# Designing a minibinder against an actinomycete DsbA family protein

A tryptophan sits on a helical face of this DsbA family protein from Actinomycetota, with a proline, a leucine and several acidic side chains nearby. The starting design is a three-helix minibinder of 64 residues that lies against this face. Every structure and binding effect described here is computed, and none is measured.

Target sequence: MPADELTSAQIRPVGADDHVRGDHGQVVVMYADLACPRCAVEALRLRDAGARVAFRHFALKTKHPRSVALACAAEAAGRQGAFWAFHDAIYEDQGHLDDPHLWERCGRLGLDLERFEADRRGEDVLERVRRDTREGMRAGVTGTPAVKRPSVD

Starting binder: MSLKERFERALKAFEQILRDAGVSERNVRAIAALMRREFKRNPYSEQVKAMYEMVERAKRRRRR

The predicted pose of the binder on its target:
């Protein structure tokens, strides 16, 4: 555990299980909170620029009470191929993060709602959200958004 | 009108909002069941309140 803290500046390389979009430039890793309005501004700016981005969760419920729930919901949408569409729908309307508004978004996206509800409660999605958050803290993330450039080579 | 009657009327309107958004009938039924369960648990919850707000917003902005 102390040895991991000594390497906290290094982030896990972008891999096949990361949520990645865009194709412009070297990949950046964004540690972000879906309940954070500053993250909404940065994420949509990077999208509009076509930037190559890997999204990782940084969800602290002490900061935003919906953070963990929204992160788990996004992973559930991702299991149906809609991670980025759900991510954008959340960031485009930061004033409506309750479950009825999530269900309307799921409906507009054509998701299977029973599957969405089951998956977002799964321990595996929660562990991914927690893993991303721990890794961000070890890398020196103290607030969101945090954009990291992995080392080339 | 009783609290339950107000809820059921609002839920019917919410179902129509979802249909207008393109939500399948299967998903409309699933959402209605989730809302009924939430109402039973706590009729004053933030989730029930949010549904009422969605219904009221749609009424104020509706064009026929």
């Amino acid at each position: 555990m102390p040895a991991d803290e000594l390497t906290s500046a290094q982030i896990r390389p972008v891999g096949a299980d990361d949520h990645v979009r865009g194709d412009h430039g070297q990949v950046v890793v964004m540690y972000a909170d879906l309940a954070c309005p500053r993250c909404a501004v940065e994420a949509l700016r990077l999208r509009d620029a076509g930037a190559r981005v890997a999204f990782r969760h940084f969800a602290l419920k002490t900061k935003h009470p919906r953070s963990v729930a929204l992160a788990c919901a996004a992973e559930a949408a991702g299991r149906q191929g809609a991670f980025w569409a759900f991510h954008d729908a959340i960031y485009e309307d930061q004033g409506h993060l309750d479950d009825p508004h999530l269900w309307e978004r799921c409906g507009r996206l054509g998701l299977d709602l029973e599957r969405f509800e089951a998956d977002r409660r799964g321990e595996d999605v929660l562990e991914r959200v927690r893993r991303d958050t721990r890794e961000g803290m070890r890398a020196g993330v103290t607030g969101t958004p945090a954009v990291k450039r992995p080392s080339v080579d | 009108m009783s609290l339950k009657e107000r809820f059921e009327r609002a839920l019917k309107a919410f179902e129509q909002i979802l249909r207008d958004a393109g939500v399948s009938e299967r998903n409309v039924r699933a959402i209605a069941a989730l809302m009924r369960r939430e109402f039973k648990r706590n009729p004053y919850s933030e989730q029930v309140k949010a549904m009422y707000e969605m219904v009221e917003r749609a009424k104020r902005r509706r064009r026929r």

The tryptophan is the target's Trp103, met by helix 2 of the binder, while helices 1 and 3 reach the target's Pro100 and Glu104. Below, residues numbered up to 64 are the binder's, and higher numbers are the target's. Each mutant is built on and compared with the reference, meaning the best design so far.

## 1. Position 57 in helix 3

Think of serine in place of Arg57 as a predicted downgrade to binding. The arginine rests against the target's His96 and hydrogen-bonds to His101, whereas serine makes no lasting contact. Those losses need not be the cause, since serine is also a poor helix former. The starting design remains the reference.

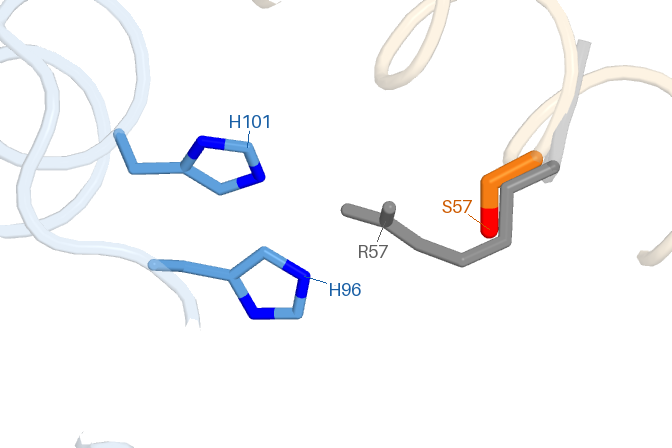
Serine (orange) in place of Arg57 (gray), with the target's His96 and His101 in blue. Throughout, dashed lines are the polar contacts of just the one model drawn; the description keeps to bonds found in a majority of the models.

## 2. Position 26 in helix 2

Putting tryptophan in place of Arg26 hurts predicted binding. Arginine forms salt bridges with the target's Asp112 and Glu114, and the neutral ring finds nothing to replace them. This acidic edge probably suits a positive charge better than an aromatic group, and Arg26 stays.

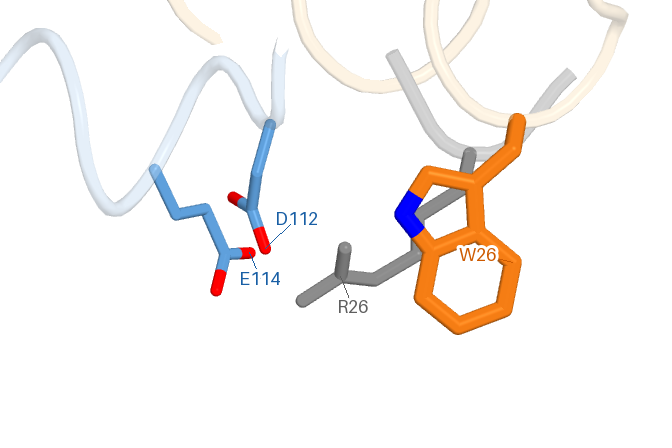
Tryptophan in place of Arg26, with the target's Asp112 and Glu114.

## 3. Position 54 in helix 3

The mutant with glutamate in place of Met54 shows greatly reduced binding in the prediction. Methionine lies across the target's Pro100, His101 and Glu104; with glutamate, the binder cannot be placed reliably. A likely reason is that the swap trades nonpolar packing for a negative charge beside Glu104. It is dropped.

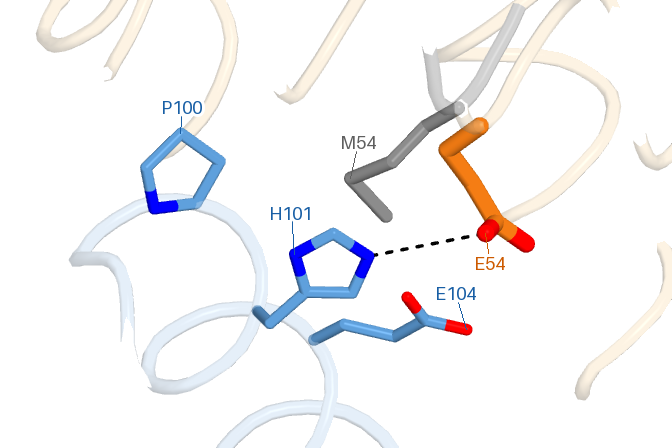
Glutamate in place of Met54, with the target's Pro100, His101 and Glu104.

## 4. Position 47 in helix 3

Think of tyrosine in place of Gln47 as a large downgrade to modelled binding. Glutamine hydrogen-bonds to both the backbone and side chain of the target's Asp99 and leans on Asp99 and Pro100. The mutant has no dependable binding arrangement, perhaps because a rigid ring fits poorly where the slim amide sits. Gln47 stays.

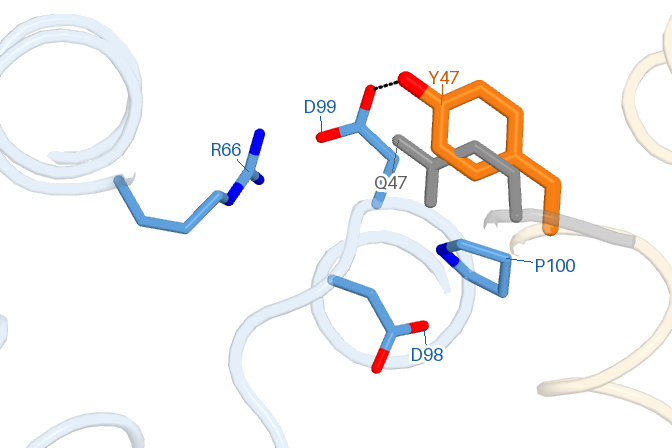
Tyrosine in place of Gln47, with the target's Asp98, Asp99 and Pro100.

## 5. Positions 22, 27 and 31

Glutamine in place of Gly22, with leucines in place of Asn27 and Ile31, badly hurts predicted binding. In the reference, the loop glycine grazes the target's Gly107, while in helix 2 Asn27 contacts Leu113 and Ile31 contacts both Trp103 and Leu113. The mutant's position on the target is uncertain. Lost loop flexibility or altered helix packing could be responsible, but the swaps cannot be separated, and all are dropped.

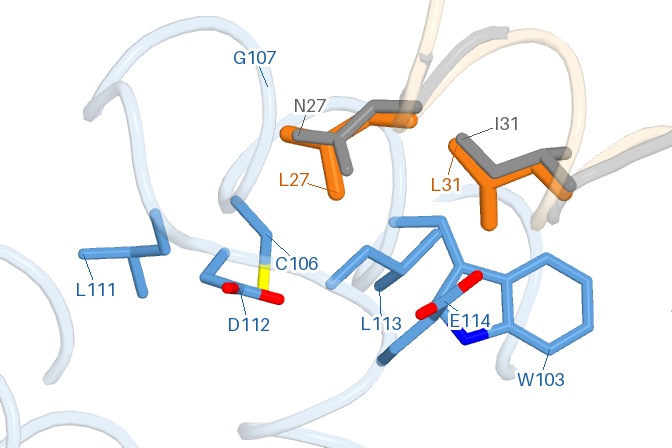
Leucines in place of Asn27 and Ile31, overlaid on the reference pose, with the target's Trp103, Gly107 and Leu113.

## 6. Position 57 in helix 3

The mutant with tyrosine in place of Arg57 shows essentially unchanged predicted binding. Like serine, tyrosine gives up both histidine contacts, so their loss alone seems not to explain mutant 1. Elsewhere, Met35 gains contact with the target's Pro100 as Phe14 loses it. The reference stands.

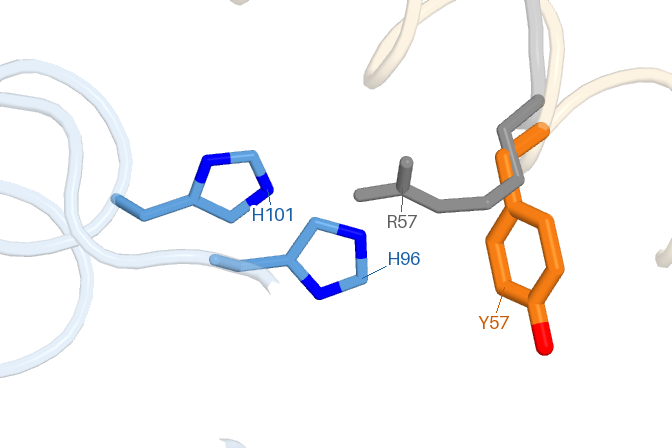
Tyrosine in place of Arg57, with the target's His96 and His101.

## 7. Position 35 in helix 2

Think of alanine in place of Met35 as a predicted upgrade to binding. Methionine presses on the target's Trp103, which alanine only brushes, and Gln47 loses its hydrogen bond to the Asp99 side chain. These contacts do not explain the gain, though a small, helix-favoring residue may let the binder settle more easily beside the ring. This mutant becomes the reference.

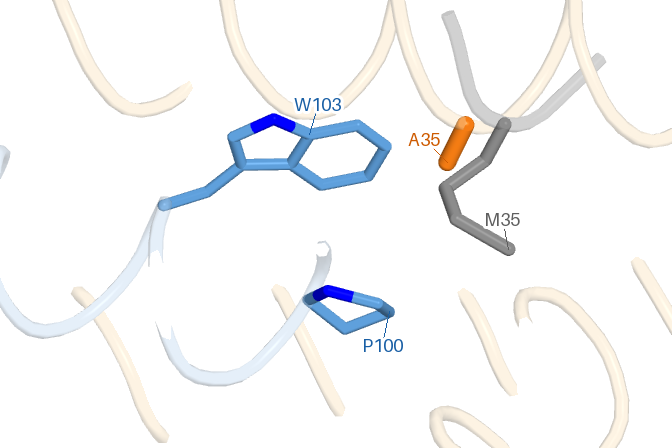
Alanine in place of Met35, with the target's Pro100 and Trp103.

## 8. Position 57 in helix 3

Putting glutamate in place of Arg57 is about neutral for computed binding. The hydrogen bond to the target's His101 disappears, and Leu34 picks up Leu113. That even a charge reversal is tolerated suggests the arginine contributes little. The swap is not carried forward here.

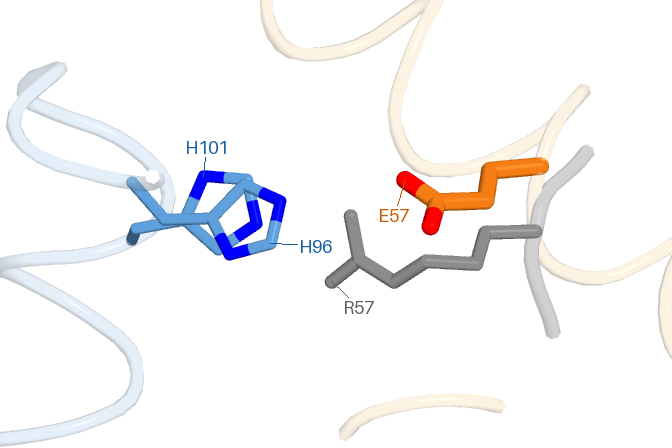
Glutamate in place of Arg57, with the target's His96 and His101.

## 9. Position 27 in helix 2

The mutant with glutamine in place of Asn27 shows improved predicted binding. In the current reference, asparagine hydrogen-bonds to the backbone of the target's Leu111 and touches Leu113. Glutamine keeps that bond but lies against Gly107 and Gly110 instead. Glycines leave the backbone accessible, which plausibly suits the longer amide.

Elsewhere, Phe14 gains Trp103, Leu34 gains Leu113, and Ala21 moves from Arg108 to Glu104, while Gln47 loses Pro100 and its bond to the Asp99 backbone. The reference now carries Gln27 and Ala35.

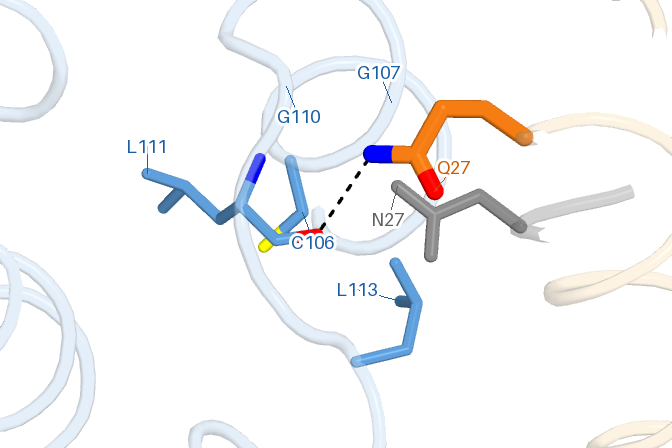
Glutamine in place of Asn27, with the target's Gly107, Gly110, Leu111 and Leu113.

## 10. Position 51 in helix 3

Think of phenylalanine in place of Met51 as a large predicted downgrade to binding. The ring makes fuller contact with the target's Pro100 than methionine does, but the binder shifts. Phe14 leaves Pro100 and Trp103 for Glu104, Leu18 loses Glu104, and Gln27 adds contacts with Asp112 and the Leu113 backbone. The stiff ring appears to win local contact at the expense of the overall fit, and Met51 stays.

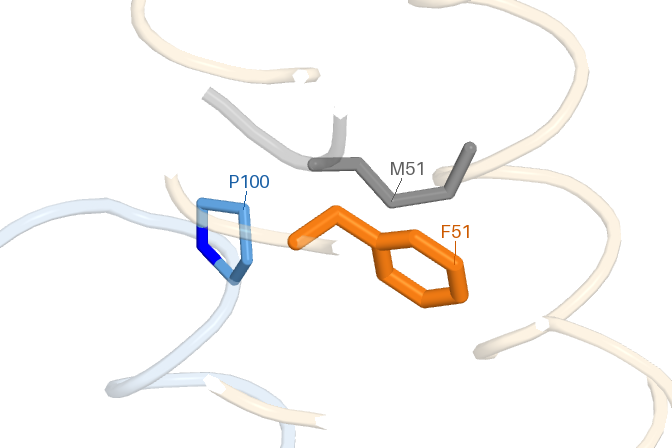
Phenylalanine in place of Met51, with the target's Pro100.

## 11. Positions 23, 50 and 54

Combining leucine in place of Val23, glycine in place of Ala50 and tryptophan in place of Met54 hurts modelled binding. In the loop, leucine keeps valine's contact with the target's Gly107. In helix 3, glycine loses most of alanine's contact with Asp98 and Pro100, while tryptophan covers Pro100 and His101 and adds Glu104.

Gln27 trades its backbone partner Leu111 for Gly107, Ala21 trades Glu104 for a backbone hydrogen bond with Arg108, and Phe14 loses Trp103. Glycine, which removes packing and tends to loosen helices, is a plausible but unproven cause. The set is dropped.

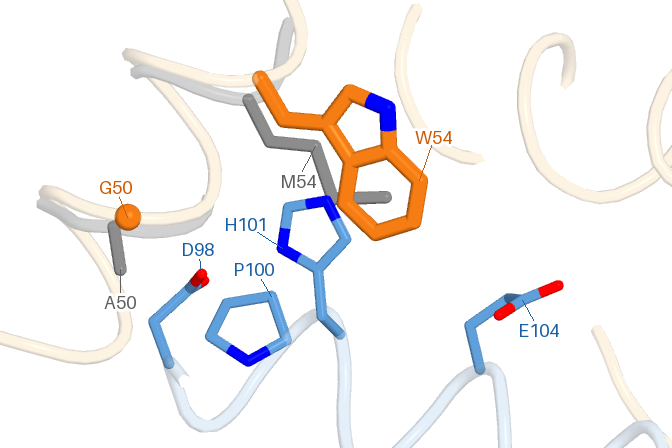
Tryptophan in place of Met54 and glycine in place of Ala50, with the target's Asp98, Pro100, His101 and Glu104.

## 12. Positions 34, 35 and 54

The mutant with serine in place of Leu34, histidine in place of Ala35 and isoleucine in place of Met54 shows sharply reduced predicted binding, with no trustworthy placement on the target. Serine removes a side chain that spans the target's Trp103, Leu113 and Glu117. Histidine restores bulk beside Trp103, and isoleucine brings a branched shape to Pro100 and His101. Any of these could contribute, and none is kept.

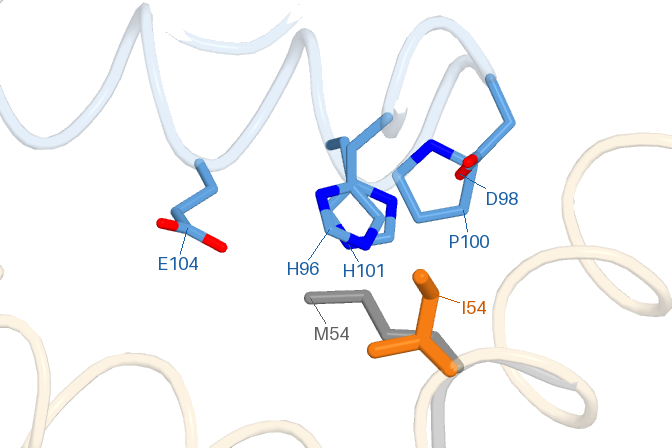
Isoleucine in place of Met54, overlaid on the reference pose, with the target's Pro100, His101 and Glu104.

## 13. Positions 21, 54 and 57

Think of arginine in place of Ala21, tryptophan in place of Met54 and glutamate in place of Arg57 as a joint upgrade to predicted binding. In helix 1, Arg21 adds a salt bridge to alanine's contact with the target's Glu104, although it also approaches the like-charged Arg108. Trp54 again extends the packing from Pro100 and His101 to Glu104. Glu57 gives up only a faint touch on His96, and Phe14 loses Trp103. Either the salt bridge or the broader ring could explain the gain. All three swaps enter the reference.

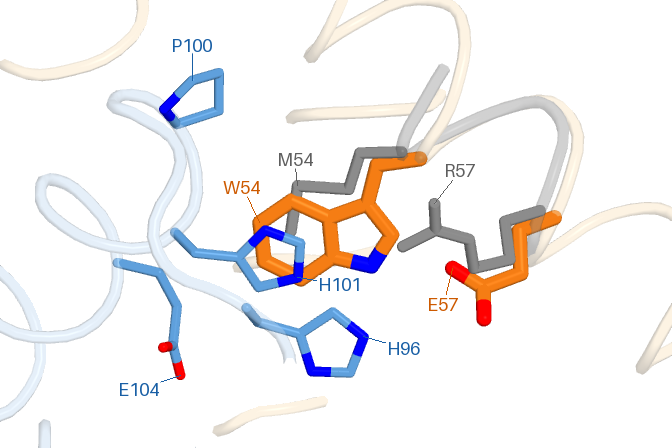
Tryptophan in place of Met54 and glutamate in place of Arg57, with the target's His96, Pro100, His101 and Glu104.

## 14. Positions 21, 24 and 51

Alanine in place of Arg21, proline in place of Ser24 and phenylalanine in place of Met51 together hurt predicted binding. Position 21 loses its hold on the target's Glu104. The loop proline just reaches Gly107, where serine had no steady contact, and Phe51 only skims Pro100, as methionine did. Ala50 loses Pro100, while Gln47 loses Trp103 and bonds to the Asp99 backbone instead of its side chain. Mutant 10 makes Phe51 a suspect, without settling the matter. The reference stands.

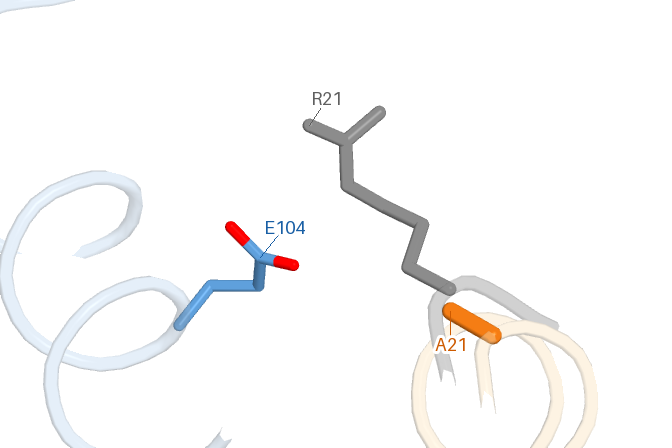
Alanine in place of Arg21, with the target's Glu104.

## 15. Position 47 in helix 3

On this reference, the mutant with tyrosine in place of Gln47 shows reduced predicted binding. Tyrosine still touches and hydrogen-bonds to the target's Asp99 and adds a bond to Arg121, but it lacks glutamine's contact with Trp103. As with mutant 4, the ring's shape may be the problem, and an extra hydrogen bond does not compensate. Gln47 stays.

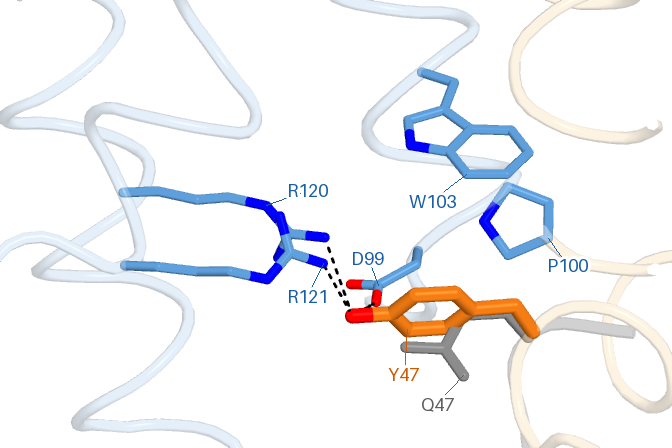
Tyrosine in place of Gln47, with the target's Asp99, Trp103 and Arg121.

## 16. Position 21 in helix 1

Think of alanine in place of Arg21, on its own, as a neutral swap for predicted binding. Alanine still touches the target's Glu104, and losing the salt bridge may be offset by relief from Arg108. This points toward Trp54 as the source of the gain in mutant 13, though it is never tested alone, and toward Pro24 or Phe51 for the loss in mutant 14. The reference keeps Arg21.

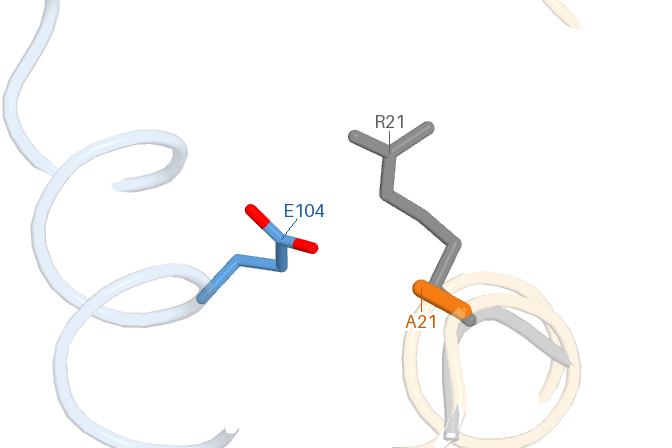
Alanine in place of Arg21 as a single swap, with the target's Glu104.

## 17. Position 37 in helix 2

Putting lysine in place of Arg37 is roughly neutral for modelled binding. Lysine retains the charge but not arginine's salt bridge to the target's Glu114, so that particular pairing seems to add little. Arg37 stays.

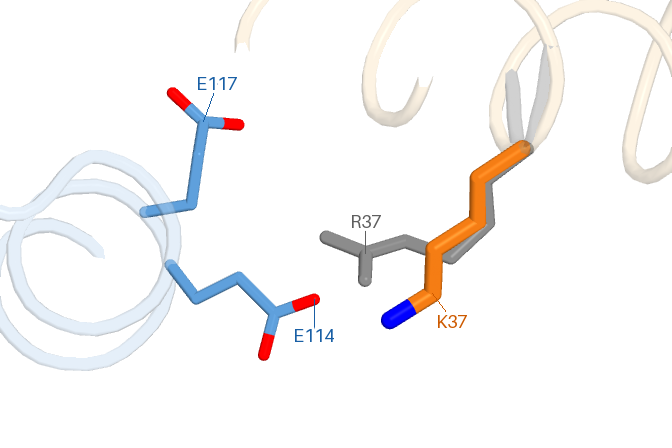
Lysine in place of Arg37, with the target's Glu114 and Glu117.

## What this target wants

The best design is mutant 13, which differs from the start by Arg21, Gln27, Ala35, Trp54 and Glu57. Its predicted binding is far better than the starting design's, and its interface is modelled with confidence.

Final binder: MSLKERFERALKAFEQILRDRGVSERQVRAIAALARREFKRNPYSEQVKAMYEWVEEAKRRRRR

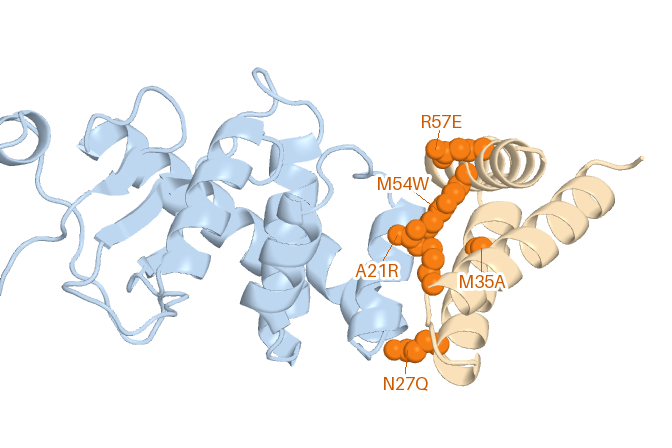
The final complex, with the target in pale blue, the binder in pale orange and the side chains that differ from the start as orange spheres.

The predictions favor nonpolar coverage of the target's Trp103 and Leu113 by Ile31 and Leu34, with Ala30 also on Leu113 and a small alanine at 35. Around the target's Pro100 they favor Phe14, Ala50 and a large, uncharged side chain at 54, probably best as tryptophan. Leu18 on Glu104 and Val23 on Gly107 complete the packing, though most of these positions are not tested singly.

Glutamine is the preferred polar residue both at 27, reaching the target's Leu111 backbone, and at 47, meeting Asp99. Arginine is favored over tryptophan at 26, although it holds no steady salt bridge in the final model. The salt bridges from 21 and 37 look dispensable, and 57 accepts arginine, tyrosine or glutamate.

The predictions argue against glutamate at 54, tyrosine at 47, phenylalanine at 51 and serine at 57. Glycine at 50 and serine at 34 also call for caution, though each appears only alongside other swaps.